Edits to a nanobody against ClpS

The starting design was a 124-residue nanobody (VHH) modelled against the ATP-dependent Clp protease adapter protein ClpS from Cyanobacteriota. It sat across a helical surface of the target and an adjoining loop. Every structure and binding outcome here was computed, and none was measured.

Target sequence: MSVETLEKRSTNRKLAPRYRVLLHNDDYNSMEYVVQVLMQTVPSITQPQAVSIMMEAHTNGMALVITCAQEHAEFYCETLKNHGLTSTIEPEE

Starting design: QVQLVESGGGLVQAGGSLRLSCAASGRTSGTRAMGWFRRAPGKEREFVATIMLTFDYPFYTDSVKGRFTISRDHAKNTVSLQMNSLRPEDTAVYYCAAILELRYPQSPERYDYWGQGTRVTVSA

This is the structural model for those sequences.
């Protein structure tokens, strides 16, 4: 099997790029509001997870919210920002 | 408008246990968290533990994790701190505190109401 054949088989099975959604420290919103927005924006996040994410952002300056496909990451990030939180995305690797 | 009264302090040998209680009275309906801070002689007040009442979610300073447990009694507006495996460095005046708006629950300057403190002495 040639290198070209391997590359063609690889490209026929494209992997969606994955992105990290990050939450940054927030000195303006209540912890209750941050937790509520996280759970509403990313339905897979439980309350204990949302509290943990919020606390990590406060302690370390930022926290990982979720890793997902680019389209979903962009949607989550924009939704968090529209609710007054500070969020960015970055490629997983 | 919230009054906090601590109880349960005392003298205990290292390795022993104490249970502190904090009773809240007055206009308590807006309280979002209750917690414990402590001050050792010559030191600043430091965070020990708090329970976020809205989330029923406790958290602790690293030095007490696994040894101290904070809990609440919804019916009595009471928060308790079970202190196990006590060490001499746990010797301090322990203060109960309450927040009306939940933010930075590890920072004492964010707490709106404070008790008078209860002394815990752990002998070697």
């Amino acid at each position: 099997m040639s290198v070209e054949t391997l590359e063609k088989r690889s490209t026929n099975r494209k992997l969606a790029p994955r992105y990290r959604v990050l939450l940054h420290n927030d000195d303006y919103n209540s912890m209750e509001y941050v937790v509520q927005v996280l759970m509403q924006t990313v339905p897979s996040i439980t309350q204990p997870q949302a509290v943990s994410i919020m606390m990590e952002a406060h302690t370390n300056g930022m926290a990982l919210v979720i890793t997902c496909a680019q389209e979903h990451a962009e949607f989550y990030c924009e939704t968090l920002k529209n609710h007054g939180l500070t969020s960015t995305i970055e490629p997983e690797e | 408008q919230v009054q906090l009264v601590e109880s349960g302090g005392g003298l205990v040998q290292a390795g022993g246990s104490l249970r502190l209680s904090c009773a809240a009275s007055g206009r308590t309906s807006g309280t979002r968290a209750m917690g414990w801070f402590r001050r050792a002689p010559g030191k600043e007040r430091e965070f020990v533990a708090t329970i976020m009442l809205t989330f029923d979610y406790p958290f602790y300073t690293d030095s007490v994790k696994g040894r101290f447990t904070i809990s609440r009694d919804h019916a009595k507006n009471t928060v308790s701190l079970q202190m196990n495996s006590l060490r001499p460095e746990d010797t301090a005046v322990y203060y109960c505190a309450a927040i009306l708006e939940l933010r930075y629950p590890q920072s004492p300057e964010r707490y709106d109401y404070w008790g008078q403190g209860t002394r815990v002495t752990v002998s070697a």

Numbering runs sequentially along each chain and follows no antibody scheme. In CDR1, binder Arg32 formed a salt bridge with target Glu32. In CDR2, Thr54 hydrogen-bonded to the same glutamate, Met52 rested on target Met55, Phe55 lay against target Glu32, Val35, Gln47 and Val51, and Tyr57 touched target Pro48 and Val51. In CDR3, Leu102 packed against target Met31 and Glu32 and shared a backbone hydrogen bond with that methionine, which Pro105 also touched. Binder Tyr104 hydrogen-bonded to target Asp27 and leaned on target His58. Each trial was built on the best design so far, the incumbent, and compared with it.

Trial 1. In the computational screen, Phe55Gln + Tyr57Trp was predicted to weaken binding. The two original rings had covered a largely nonpolar patch around target Val51, and the variant could not be placed reliably. A polar glutamine may have suited that patch poorly, but the two edits were not separated. The starting design remained the incumbent.

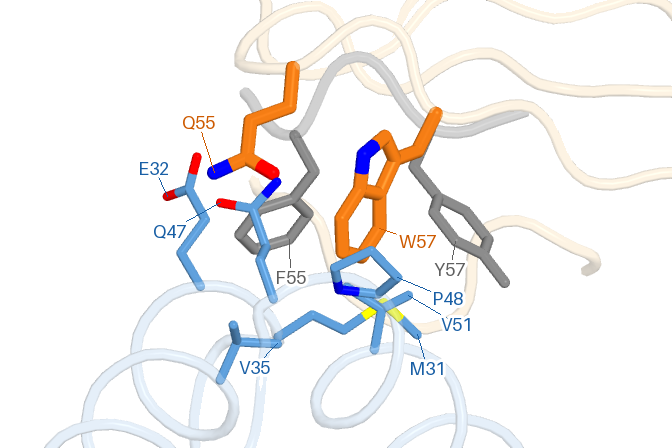
Phe55Gln + Tyr57Trp laid onto the earlier pose near target Val35, Gln47, Pro48 and Val51, with old side chains gray, new ones orange and target residues blue. These views use one predicted model apiece and draw its polar contacts as dashes; some don't hold up in repeat predictions, and the text doesn't count them.

Trial 2. I called Phe55Trp a predicted winner for binding the target. The tryptophan kept the phenylalanine's contacts and also reached target Met31 and Met54. Nearby, binder Tyr57 gained contact with target Met55, and binder Phe59 with target Thr59. The larger ring probably filled this hydrophobic surface more completely. Trp55 was carried forward.

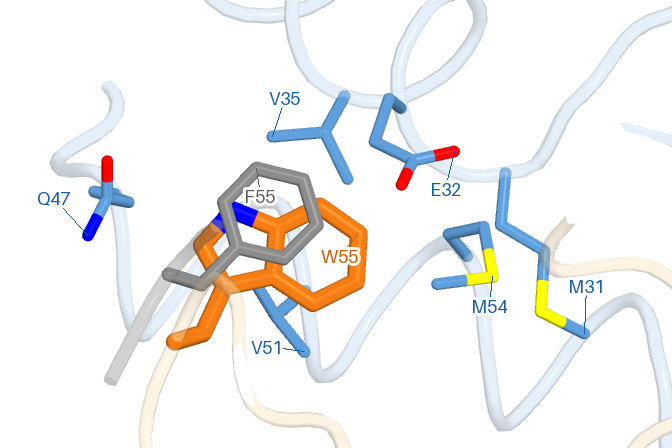
Phe55Trp among target Met31, Glu32, Val35, Gln47, Val51 and Met54.

Trial 3. As for Leu102Phe + Tyr104His, the binder ended up with far worse predicted binding. Leu102 had held target Met31 and Glu32, and Tyr104 had met target Asp27 and His58. The variant gave no dependable pose. A rigid ring at 102 might have crowded the backbone pairing with target Met31, though either edit could have been responsible. Both were dropped.

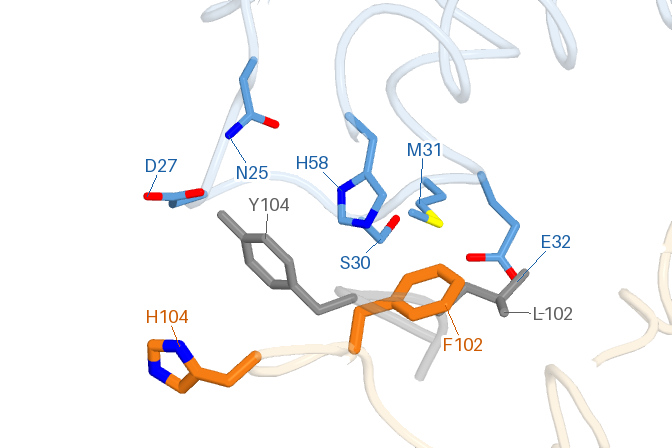
Leu102Phe + Tyr104His overlaid on the earlier pose, beside target Asp27, Met31, Glu32 and His58.

Trial 4. The binder with Arg103Ile was predicted to outbind the incumbent by a wide margin. This CDR3 arginine had hydrogen-bonded to the backbone of target Tyr28, whereas the isoleucine packed against target Ser30. Arginine is flexible and costly to strip of water, so a compact nonpolar side chain may have fitted this target loop better even without the hydrogen bond. Ile103 joined Trp55 in the incumbent.

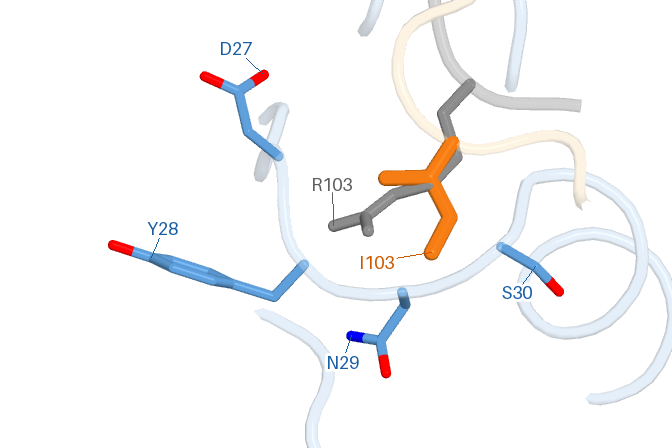
Arg103Ile along target Asp27, Tyr28, Asn29 and Ser30.

Trial 5. Relative to the incumbent, Gln106Thr made the nanobody a poorer predicted binder. In CDR3, Gln106 had both hydrogen-bonded to and rested against target His58. Threonine made no lasting contact, and binder Met52 lost a contact with target Met31. The shorter side chain presumably could not reach the histidine, and Gln106 stayed.

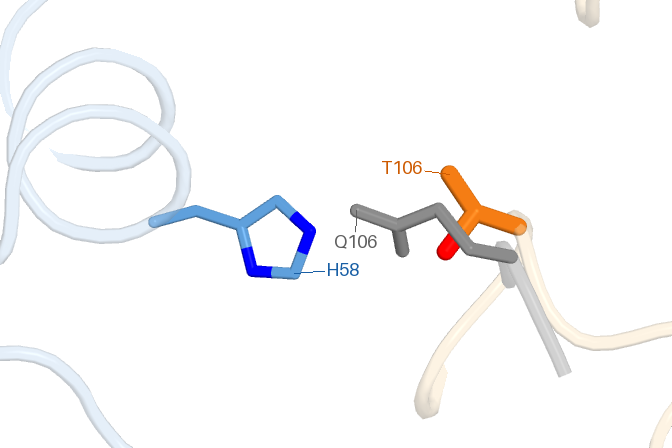
Gln106Thr with target His58.

Trial 6. In the screen, Tyr57Leu was predicted to weaken binding greatly. The CDR2 tyrosine had lain over target Val51 and Met55, and with leucine the binder's placement became uncertain. Since leucine is also hydrophobic, I inferred that the breadth or reach of the ring mattered on this helical face. Tyr57 was kept.

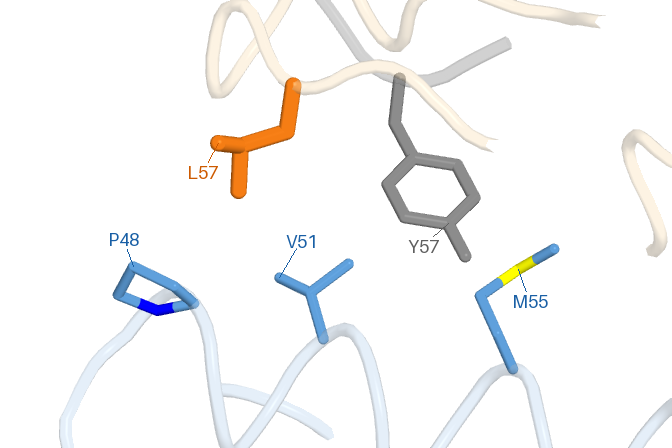
Tyr57Leu near target Pro48, Val51 and Met55.

Trial 7. I called Tyr104Ile a heavy loser for predicted binding. In the incumbent, this CDR3 tyrosine lay against target Asp27 and His58. No trustworthy pose emerged for the variant, so the cause was unclear. Isoleucine branches close to the backbone and may have strained the loop or sat badly beside those polar residues. The edit was discarded.

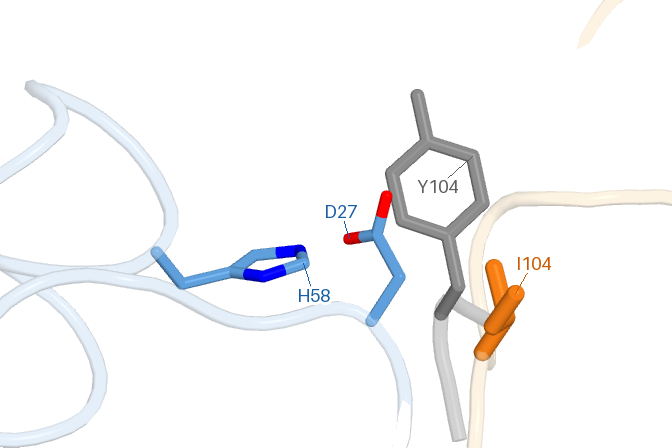
Tyr104Ile overlaid on the earlier pose, with target Asp27 and His58.

Trial 8. As for Leu102Asn, the binder ended up binding far worse in the model. It could no longer be positioned with confidence against target Met31 and Glu32. Asparagine is close to leucine in size but polar, which suggested that this position needed nonpolar packing as well as its backbone hydrogen bond. Leu102 stayed.

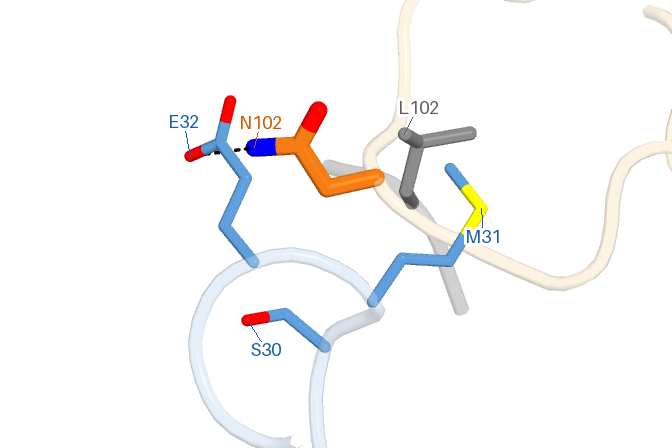
Leu102Asn beside target Ser30, Met31 and Glu32.

Trial 9. The binder with Trp55Met + Tyr57Lys was predicted to underperform the incumbent badly. The two CDR2 rings had covered target Met31, Val35, Val51, Met54 and Met55, among other residues, and their replacements yielded no reliable complex. Flexible chains, one of them charged, were plausibly a poor match for that nonpolar surface, although the loss could not be assigned to either edit. Neither was kept.

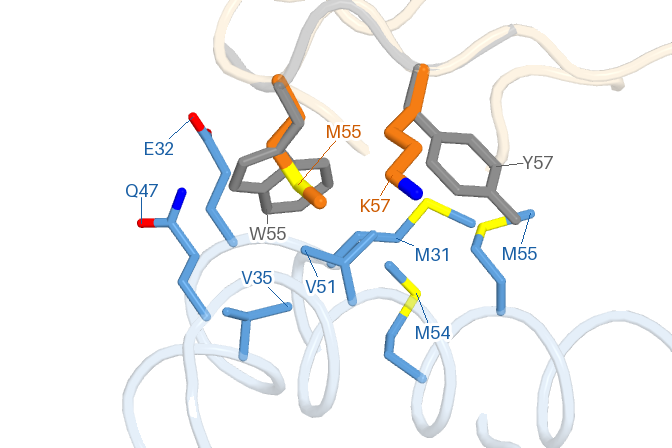
Trp55Met + Tyr57Lys laid onto the earlier pose, near target Met31, Val35, Val51, Met54 and Met55.

Trial 10. Relative to the incumbent, Leu102Tyr made the nanobody a far poorer predicted binder. The leucine's fit against target Met31 and Glu32 gave way to an uncertain pose. Here an aromatic ring at 102 was tested alone, and the result was consistent with too little room for one. The incumbent was unchanged.

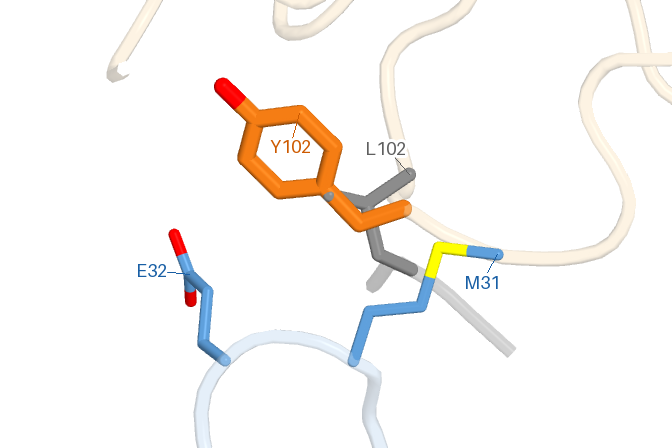
Leu102Tyr with target Met31 and Glu32.

Trial 11. In the screen, Ile103Gln was predicted to weaken binding sharply. Where isoleucine had packed against target Ser30, glutamine only grazed target Asn29, Ser30 and Met31. Binder Leu102 also lost its backbone hydrogen bond to target Met31, while binder Tyr57 and Gln106 lost their packing on target Met55 and His58, respectively. As with arginine, a flexible polar residue fared worse than isoleucine, which may have helped seat the neighboring backbone. Ile103 was retained.

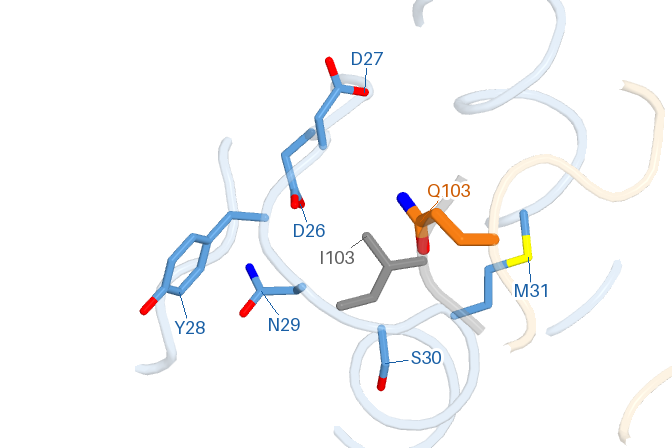
Ile103Gln along the target stretch from Asp26 to Met31.

Trial 12. I called Leu102Ile + Gln106Tyr a loser for predicted binding, by a large margin. The original residues had engaged target Met31 and Glu32 on one hand and His58 on the other, and the variant had no credible placement. Altered branching at 102, a bulky ring at 106, or both could have been the cause. Both edits were set aside.

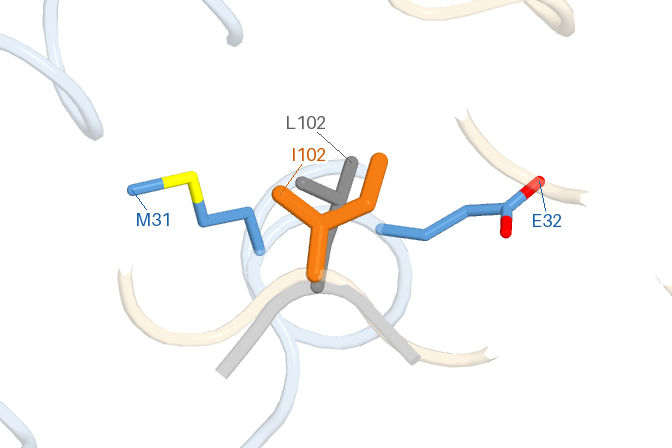
The Leu102Ile edit beside target Met31 and Glu32.

Trial 13. As for Phe59Gln, the binder ended up with worse predicted binding. This CDR2 phenylalanine had spanned target Met55, His58 and Thr59, but glutamine reached only the methionine. The flat ring apparently covered more of the helical surface than a slender amide could. Phe59 stayed.

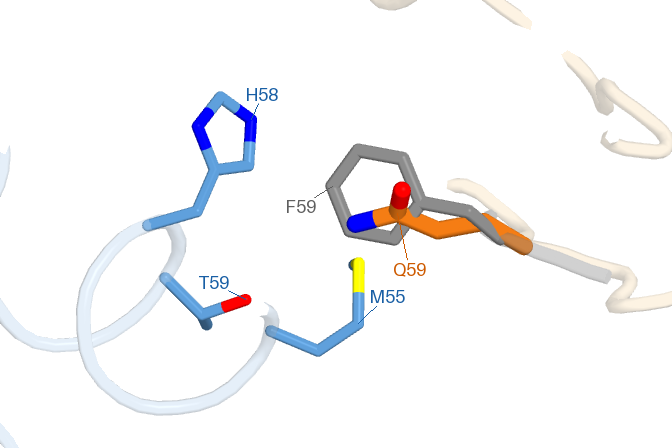
Phe59Gln near target Met55, His58 and Thr59.

Trial 14. The binder with Gln106Lys was predicted to fall far short of the incumbent. The glutamine had hydrogen-bonded to target His58, and the lysine variant's pose was too uncertain to read. An amide can donate or accept a hydrogen bond, whereas lysine is longer, charged and only a donor, so it may have been a poor partner for the histidine. The edit was dropped.

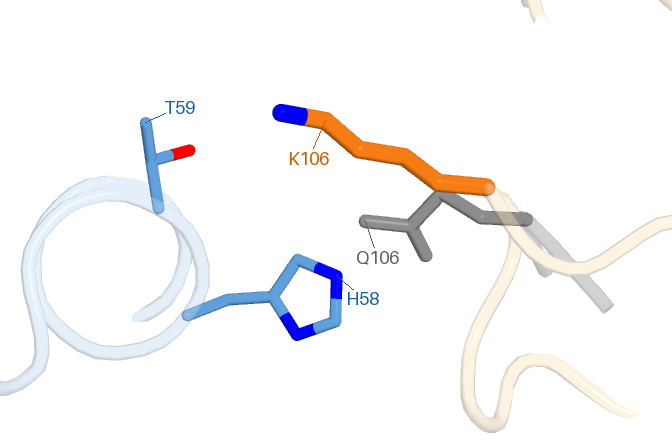
Gln106Lys with target His58 and Thr59.

Trial 15. Relative to the incumbent, Pro105Phe made the nanobody a poorer binder in the model. The phenylalanine kept proline's contact with target Met31 and added target Met55 and His58, but binder Tyr104 and Gln106 both stopped packing on that histidine. The ring may have displaced its neighbors, or CDR3 may have needed proline's rigidity. Pro105 was kept.

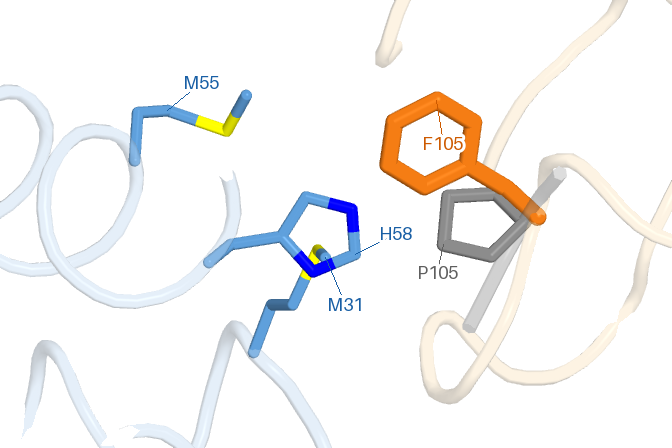
Pro105Phe among target Met31, Met55 and His58.

Trial 16. In the screen, Met34Ile + Tyr104Gly was predicted to strengthen binding. Binder position 34, in CDR1, had no stable target contact before or after, and glycine gave up the tyrosine's packing on target Asp27 and His58. Binder Ile103 gained contact with target Asn29, while binder Met52 and Gln106 lost packing on target Met31 and His58, respectively. These contacts did not readily explain the gain. Glycine might have let CDR3 relax, or Ile34 might have changed the nanobody's internal packing, but neither edit was tested alone. Both were carried forward.

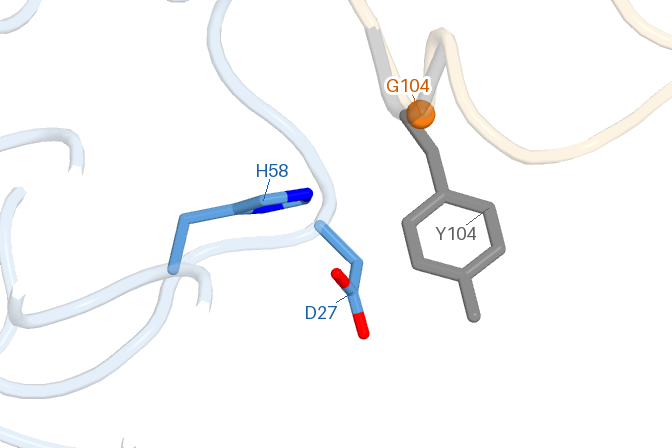
The Tyr104Gly edit with target Asp27 and His58.

The best design of the series carried Met34Ile + Phe55Trp + Arg103Ile + Tyr104Gly. It was predicted to bind far better than the starting design, and its interface was modelled with moderate confidence.

Final design: QVQLVESGGGLVQAGGSLRLSCAASGRTSGTRAIGWFRRAPGKEREFVATIMLTWDYPFYTDSVKGRFTISRDHAKNTVSLQMNSLRPEDTAVYYCAAILELIGPQSPERYDYWGQGTRVTVSA

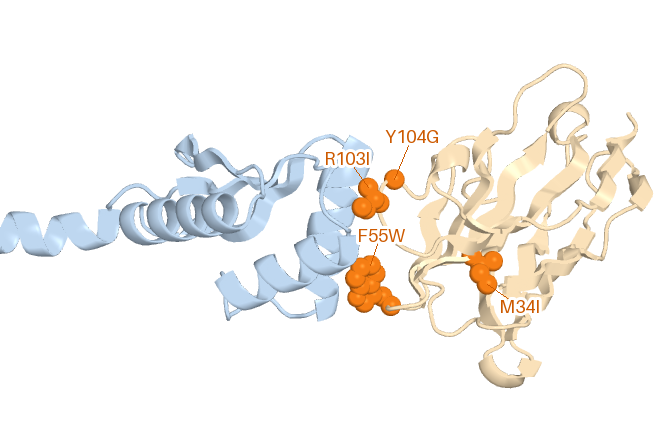
The whole final complex, with the target pale blue, the binder pale orange and the side chains that differ from the start as orange spheres.

Taken together, the predictions favored broad aromatic side chains in CDR2 over the target's methionine- and valine-rich helical surface: Trp55 across Met31, Val35, Val51 and Met54, Tyr57 on Val51 and Met55, and Phe59 on Met55, His58 and Thr59. In CDR3 they favored compact nonpolar residues, with Leu102 packed against and backbone-bonded to target Met31, Ile103 on target Asn29 and Ser30, and Pro105 on target Met31. Gln106 appeared to have the length and chemistry to hydrogen-bond to target His58. The contacts of binder Arg32 and Thr54 with target Glu32, and of binder Met52 with target Met55, persisted, but those positions were never varied.

The predictions disfavored polar replacements at binder positions 59, 102 and 103, aromatic rings at 102 and 105, leucine at 57, and threonine or lysine at 106. Position 104 did poorly with isoleucine yet needed no side chain, at least alongside Ile34.